Interviewer: What surface does the binder cover?

Designer: The target is a PepSY domain-containing protein from Lentisphaerota, possibly just one domain of it. The binder, an antibody Fv, covers the target's N-terminal loop, one face of the helical stretch that follows, and a loop from later in the chain. The structures and binding effects we discuss are all predicted by computation, and none is measured.

Interviewer: The target sequence is: MDQKGIPSDIVRKLMSEYAKCHLSEVDIRPERPSNCNTYLPTLEPCWYVYVPWGDGKIALRSSRVIIMSKATGKILYEGGAGDEG

The starting antibody is: VH: EVQLQESGPSLVKPSQTLSLTCSVTGDSITPGIWSWIRKFPGNKLEYMGYITFLGSATYHPSLKSRISITRDTSKNQHYLQLSSVTTEDTATYYCANYLLTYWGEGTLVTVSA VL: DIVLTQSPATLSVTPGDSVSLSCRASQSVGTNLHWYQQKSHESPRLLIKYADELESGIPSRFSGSGSGTDFTLSINSVETEDFGMYFCQQGYKLPKTFGGGTKLEIK

This is the structural model for those sequences.
């Protein structure tokens, strides 16, 4: 299927570099996952990019998600996804 | 609203390096992914490449040996350098965002002895 | 590179006429095909994105259709401000490529 916006292969390389993780550790979702509980005030289409925390801490915590505008590549949110468990 | 403006010399001699600046202003698109495009006499458009906000650039294969796209995030600017120019590089040069929805005004660069 | 072939090269019309411009791709680009207008001494202006989505601020007399390799830009009742060059552009595969253009001119 055709993808709108910045292509996911560009996003994967960009997010691997940004989060300092391996390409295989970048999990890109084309739509908000049902268990992603962050609030975004915008309706623009986004990539939902899951990456490791990479800080070595072992604690119960939600997934790390970076939410990126499909149109601009701007990072609109970076932090926990609120999906703990 | 995003605004883009190209600047640089309008006349470049053959074998020299063409150097242009794109200045980006506006309230919503920084950081982003930025493109350079040129339009030759005769209305042929060529996509030259892009740069990400992390400084990684990707180029049209035909230009890869001569092109450099760089940026300075503190100035909200990105740059085009094209080395070893010939008269065939005479064109209007535009900067734009990655999806080509916002374009600069364009600047004509003439390569002439 | 994906080659986009636009036809006709020149289209001479009277204001009020309805016209269609063709863009054909050398291989499928899905719906990742976009249409631009460029008037003399201006930058390209996006009209239609993703084959059929009208860009915000563009008059509704412009419309697009097609998928795969065959695409059409339609202008219903051409107005005097519509004369100029029209380009298609594919974003399916790098490098992005443009068609050779159609000149829309007054008859």
């Amino acid at each position: 299927m055709d993808q709108k916006g910045i292509p996911s292969d560009i996003v994967r390389k960009l997010m691997s570099e940004y989060a300092k993780c391996h390409l295989s550790e970048v999990d890109i979702r084309p739509e908000r996952p049902s268990n992603c509980n962050t609030y975004l005030p915008t309706l623009e289409p986004c990539w939902y990019v899951y990456v490791p925390w990479g800080d070595g801490k072992i604690a119960l915590r939600s997934s790390r998600v970076i939410i990126m505008s499909k149109a601009t590549g701007k990072i609109l949110y970076e932090g926990g996804a609120g999906d703990e468990g | 609203e995003v605004q883009l403006q190209e600047s640089g010399p309008s006349l470049v001699k053959p074998s020299q390096t063409l150097s242009l600046t794109c200045s980006v202003t506006g309230d919503s698109i920084t950081p982003g992914i930025w493109s350079w495009i040129r339009k030759f006499p005769g209305n042929k458009l060529e996509y030259m490449g892009y740069i990400t906000f992390l400084g990684s650039a990707t180029y049209h294969p035909s230009l890869k040996s001569r092109i450099s796209i760089t940026r300075d995030t503190s100035k909200n600017q990105h740059y085009l350098q094209l080395s070893s120019v010939t008269t065939e590089d005479t064109a209007t040069y535009y900067c734009a965002n990655y999806l080509l929805t916002y374009w600069g005004e364009g600047t004509l660069v003439t390569v002439s002895a | 590179d994906i080659v986009l072939t636009q036809s006709p090269a020149t289209l001479s019309v009277t204001p009020g006429d309805s016209v269609s411009l063709s863009c054909r791709a050398s291989q499928s680009v899905g719906t990742n095909l976009h249409w631009y207008q460029q008037k003399s001494h201006e930058s390209p202006r996006l009209l239609i994105k993703y084959a059929d989505e009208l860009e915000s601020g563009i008059p509704s007399r412009f419309s697009g259709s097609g998928s795969g390799t065959d695409f059409t830009l339609s202008i219903n009742s051409v107005e005097t401000e519509d004369f100029g060059m029209y380009f298609c552009q594919q974003g399916y595969k790098l490098p992005k490529t443009f068609g050779g253009g159609t000149k829309l001119e007054i008859k």

How do they meet?

Designer: Numbering is sequential along each chain. HC and LC mark the antibody's heavy and light chains, and other residues belong to the target. The HC loops lie against a largely hydrophobic patch that includes Ile6, Ile10, Leu14 and Tyr18. The LC reaches Asp2, Lys4 and Gly5. Each design is built on, and compared with, the best so far, which we call the reference.

Interviewer: What happens with HC Tyr98Glu/LC Tyr50Glu?

Designer: Predicted affinity falls sharply. In the reference, HC Tyr98 in CDR-H3 rests against the target's Ile6, Pro7 and Ile10, while LC Tyr50 in CDR-L2 lies along Lys4 and hydrogen-bonds to the Gly5 backbone. With both glutamates, no reliable complex is predicted. A charge against that hydrophobic patch is probably costly, but the blame can't be divided between the swaps.

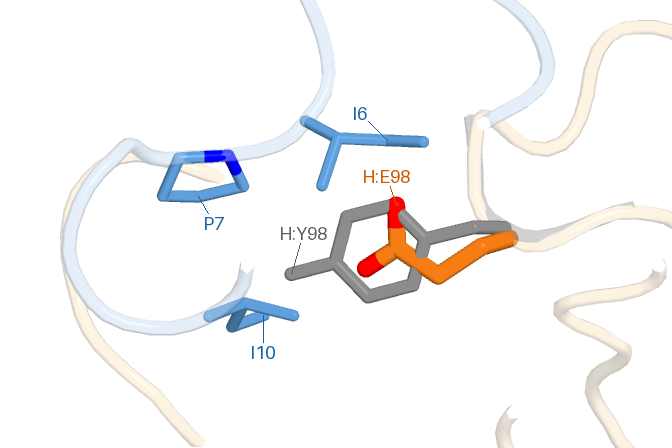
HC Tyr98Glu, laid onto the earlier design's pose, with the old side chain in gray, the new one in orange and the target's Ile6, Pro7 and Ile10 in blue. Only one of the repeated predictions is pictured each time, with dashes for its possible hydrogen bonds; the discussion ignores those that don't recur across predictions.

Interviewer: And LC Asn32Tyr, in CDR-L1?

Designer: It is inferior by the score. The asparagine only grazes the target's Asp2 and Gln3, whereas tyrosine leans on Gln3 and hydrogen-bonds to its backbone. However, LC Thr31 loses its hydrogen bonds to Asp2, and HC Tyr98 loses contact with Ile6. The larger ring may shift the target's N-terminal loop, costing more than it adds.

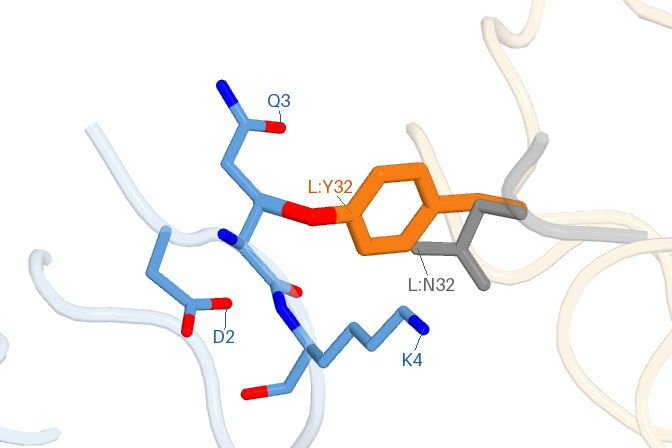
LC Asn32Tyr with the target's Asp2, Gln3 and Lys4.

Interviewer: How does HC Ser28Asn/LC Gly30Ala fare?

Designer: Computed binding stays about level, so the reference stands. HC position 28, in CDR-H1, has no lasting target contact with either side chain. LC position 30, in CDR-L1, only brushes Asp2 before and after. These modest, uncharged changes at the rim seem to be tolerated together.

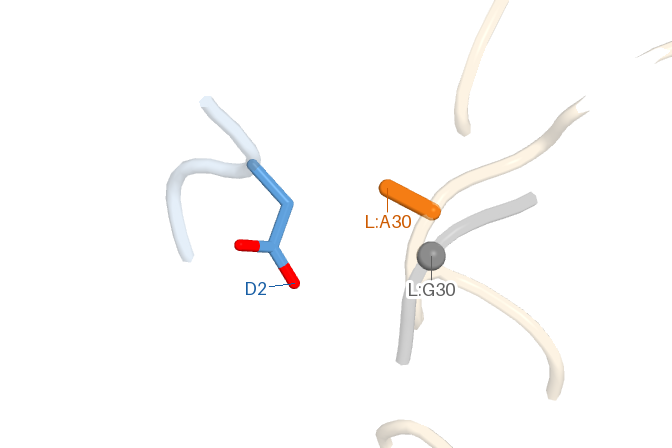
LC Gly30Ala with the target's Asp2.

Interviewer: What about HC Ser56Gly, in CDR-H2?

Designer: Predicted affinity is essentially unchanged, and serine stays. Glycine gives up the hydrogen bond to the target's Glu17, and a hydrogen bond from LC Thr31 to Asp2 also disappears. Such bonds may bring little net gain when water can take their place.

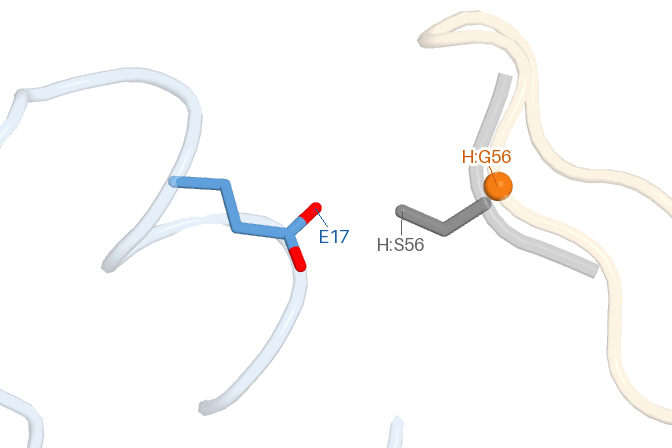
HC Ser56Gly with the target's Glu17.

Interviewer: What does HC Tyr98Ala do?

Designer: Computed binding goes down steeply. The ring that covers the target's Ile6, Pro7 and Ile10 shrinks to a methyl group, and the complex can no longer be placed with confidence. This swap comes alone, so position 98 evidently matters, probably because the patch needs enough nonpolar bulk against it.

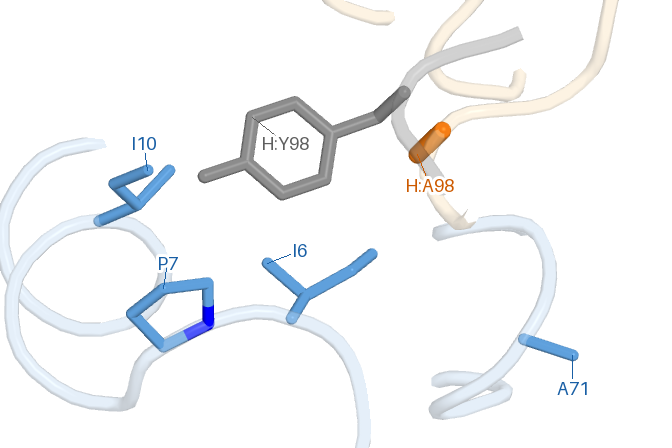
HC Tyr98Ala with the target's Ile6, Pro7, Ile10 and Ala71.

Interviewer: And HC Ser28Asp?

Designer: This design is far inferior by the score. The serine has no stable target contact to lose, yet aspartate leaves the binding mode uncertain. Asparagine is tolerated here in the earlier pair, which points to the negative charge, although the target's nearby Lys74 might be expected to welcome it. The contacts don't explain this result.

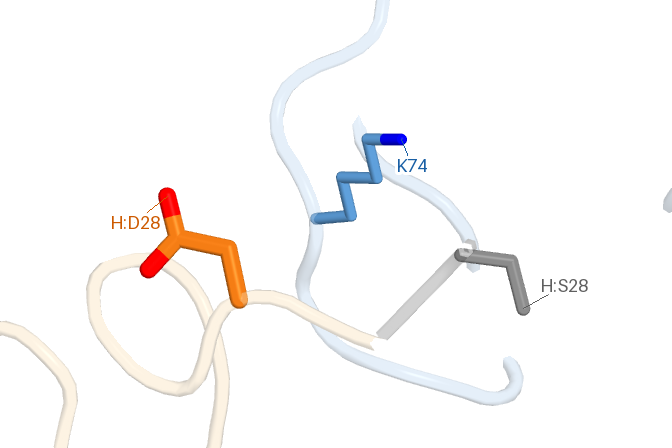
HC Ser28Asp, laid onto the earlier design's pose, with the target's Lys74.

Interviewer: What comes of HC Gly32Ala, in the same loop?

Designer: Predicted affinity rises, and this design becomes the reference. Glycine hardly reaches the target's Thr72. Alanine makes a backbone-to-backbone hydrogen bond with Thr72 and nestles against Gly73 and Lys74. Its methyl group adds contact surface, and because alanine is less flexible than glycine, it may also hold CDR-H1 in a shape that suits the target's loop.

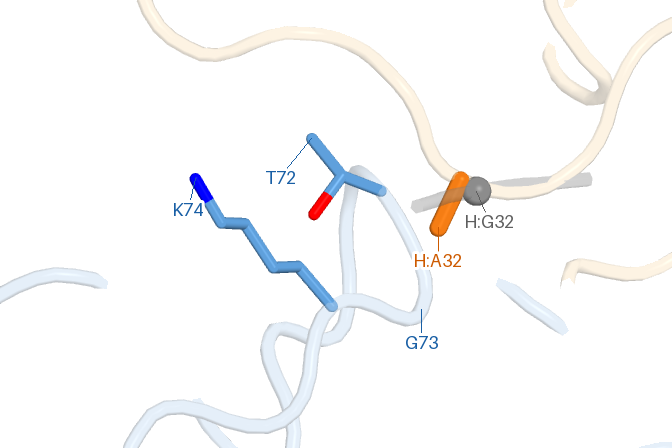
HC Gly32Ala with the target's Thr72, Gly73 and Lys74.

Interviewer: How about its neighbor, with HC Pro31Gln?

Designer: Predicted affinity decreases greatly. Proline merely skims the target's Thr72, while glutamine lies against Lys74. Elsewhere, HC Phe53 gains contact with Met68 and LC Leu94 with Ile10. But HC Ala32 loses both its hydrogen bond to Thr72 and its contact with Lys74. I infer that proline's rigid ring helps set the loop's shape, and that the new contacts can't make up for disturbing it.

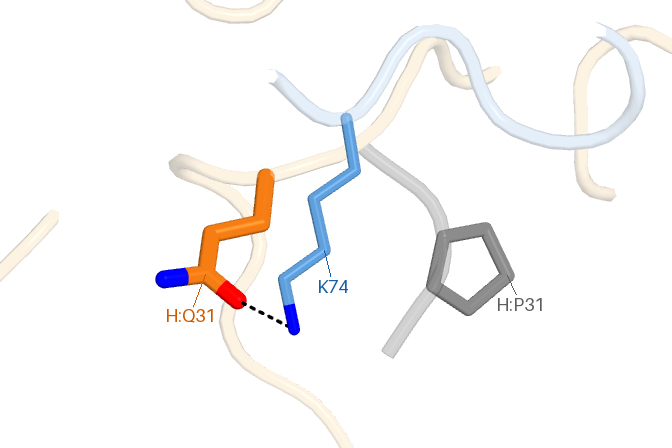
HC Pro31Gln, with the old binder laid onto the new pose, beside the target's Lys74.

Interviewer: What is the result of HC Ala32Asp/Leu54Glu?

Designer: Computed binding goes down by a wide margin. In the reference, HC Ala32 fits against the Thr72 loop, and HC Leu54 in CDR-H2 covers the helix at Leu14, Glu17 and Tyr18. The variant has no trustworthy pose. Aspartate may crowd a close fit, and glutamate brings negative charge near the target's Glu17 and a hydrophobic surface. Either or both could be responsible.

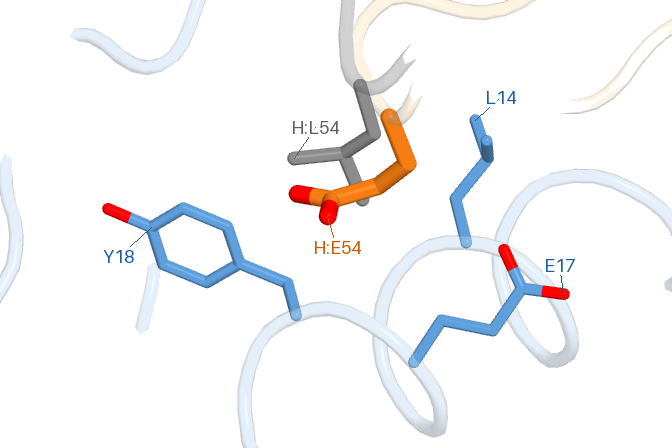
HC Leu54Glu with the target's Leu14, Glu17 and Tyr18.

Interviewer: And LC Tyr50Ile?

Designer: Predicted affinity falls a long way. Tyrosine offers the target's Lys4 a flat ring to lie against and also hydrogen-bonds to the Gly5 backbone. Isoleucine has neither ring nor hydroxyl, and no convincing arrangement of the complex emerges. Hydrophobicity alone seems insufficient here.

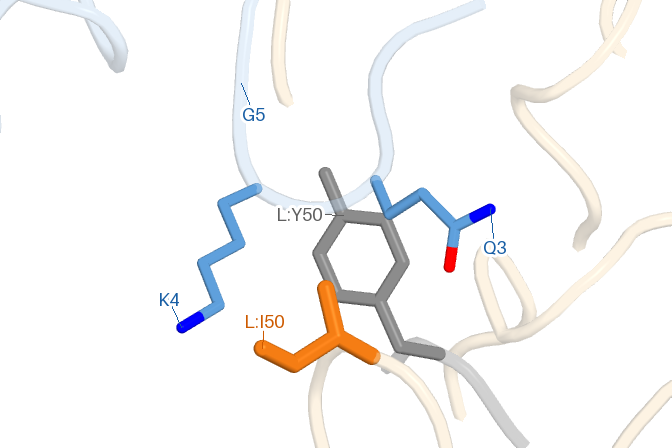
LC Tyr50Ile with the target's Gln3, Lys4 and Gly5.

Interviewer: What about HC Leu99Tyr, in CDR-H3?

Designer: By the score, it is markedly inferior. Leucine tucks against the target's Gly5 and Ala71, where the two target loops come together. With tyrosine, the prediction fails to settle on a pose. The longer, rigid side chain probably doesn't fit that space.

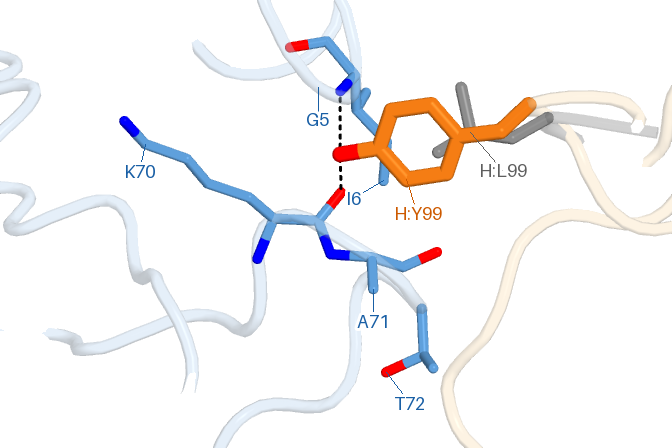
HC Leu99Tyr with the target's Gly5, Ile6, Lys70, Ala71 and Thr72.

Interviewer: How does HC Tyr98Leu do?

Designer: Computed binding goes up, making this the reference, with HC Ala32 retained. Leucine keeps the contacts with the target's Ile6 and Ile10 but gives up Pro7, and neighboring HC Leu99 now reaches Ile6 too. Alongside the alanine result, this suggests that the position needs substantial hydrophobic bulk but no aromatic ring. Leucine may let CDR-H3 settle more closely around Ile6.

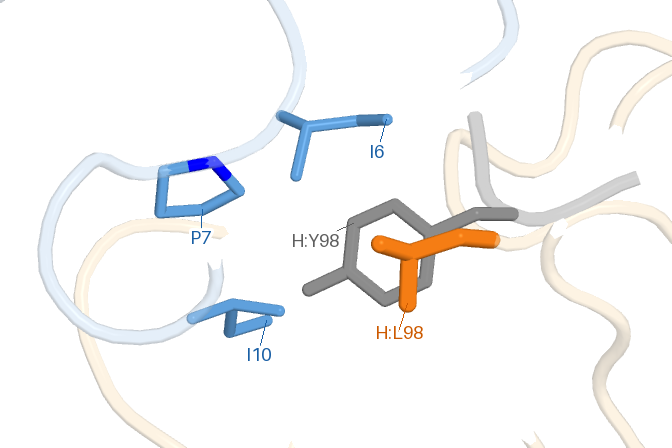
HC Tyr98Leu with the target's Ile6, Pro7 and Ile10.

Interviewer: What happens with HC Ile29Arg/LC Lys96Tyr?

Designer: Predicted affinity increases, and both swaps join the reference. HC position 29, in CDR-H1, makes only glancing contact with the target's Thr72 and Lys74 either way. In CDR-L3, LC Lys96 has no persistent target contact, while tyrosine just reaches Pro7 and Ile10. Removing a charge near that hydrophobic patch could help, but such faint contacts explain little, and neither swap can be credited alone.

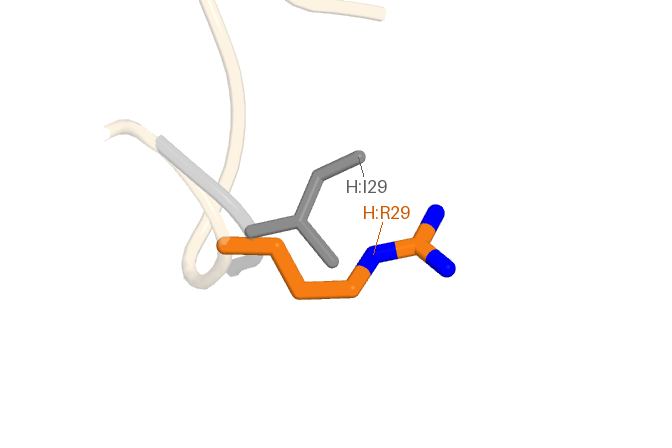
HC Ile29Arg, with no target residue close enough to be drawn.

Interviewer: And HC Leu54Val?

Designer: It is about equal by the score, so leucine remains. Valine covers the same target residues, Leu14, Glu17 and Tyr18, and HC Phe53 picks up contact with Met68. A somewhat smaller hydrophobic side chain apparently serves this part of the helix equally well.

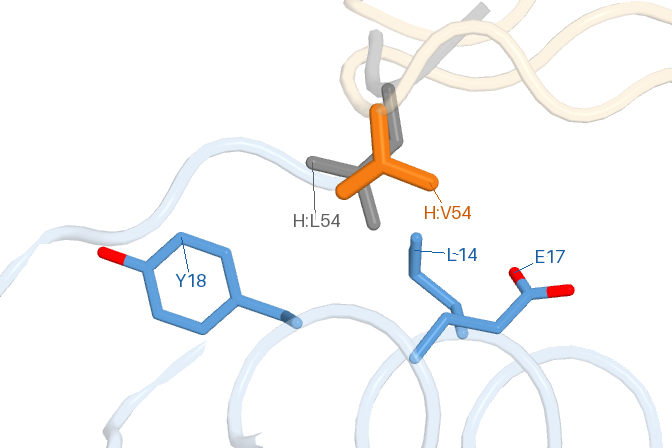
HC Leu54Val with the target's Leu14, Glu17 and Tyr18.

Interviewer: What does HC Pro31Arg do?

Designer: Predicted affinity decreases substantially. Arginine, like proline, only brushes the target's Thr72. Around it, though, HC Ser28 and HC Thr30 lose the backbone hydrogen bonds they make with Lys74 in the current reference, and HC Ala32 loses contact with Lys74 as well. As with glutamine, the damage appears in neighboring residues, supporting the idea that proline organizes the loop.

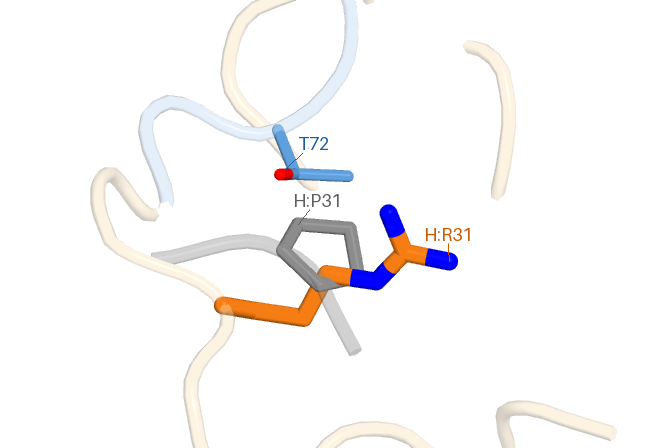
HC Pro31Arg with the target's Thr72.

Interviewer: Which design is best overall?

Designer: The one carrying HC Ile29Arg/Gly32Ala/Tyr98Leu and LC Lys96Tyr. It is far superior to the start by the score, and its interface is predicted with confidence, though whether it really binds is unknown.

Its sequence is: VH: EVQLQESGPSLVKPSQTLSLTCSVTGDSRTPAIWSWIRKFPGNKLEYMGYITFLGSATYHPSLKSRISITRDTSKNQHYLQLSSVTTEDTATYYCANLLLTYWGEGTLVTVSA VL: DIVLTQSPATLSVTPGDSVSLSCRASQSVGTNLHWYQQKSHESPRLLIKYADELESGIPSRFSGSGSGTDFTLSINSVETEDFGMYFCQQGYKLPYTFGGGTKLEIK

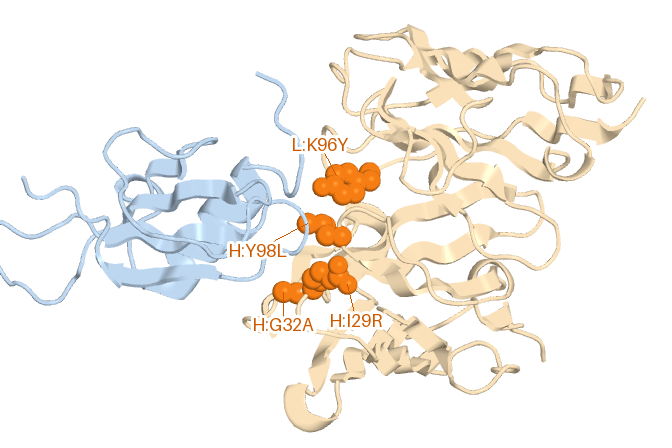
The whole final complex, with the target in pale blue, the binder in pale orange and the side chains that differ from the start as orange spheres.

Interviewer: So what does this target want from a binder?

Designer: The predictions favor well-fitted hydrophobic side chains at the center. Leucines at HC 98 and 99 surround the target's Ile6, supported by HC Ile33, while HC Tyr50 meets Ile10. Along the helix, HC Thr52, HC Phe53 and either leucine or valine at HC 54 cover Leu14, with the latter two positions also reaching Tyr18.

At the Thr72 to Lys74 loop, they favor backbone hydrogen bonds from a CDR-H1 that has proline at HC 31 and alanine at HC 32. At the target's N-terminus, they favor tyrosine at LC 50, with LC Glu53 forming a salt bridge to Lys4 and LC Thr31 bonding to Asp2. HC Arg29 and LC Tyr96 are supported only as a pair, and the hydrogen bond from HC Ser56 looks dispensable.

The predictions argue against replacing HC Pro31 or LC Tyr50, shrinking HC 98 to alanine, or putting tyrosine at HC 99 or LC 32. Every design that adds an acidic side chain also fares much worse, though only HC Ser28Asp shows that on its own.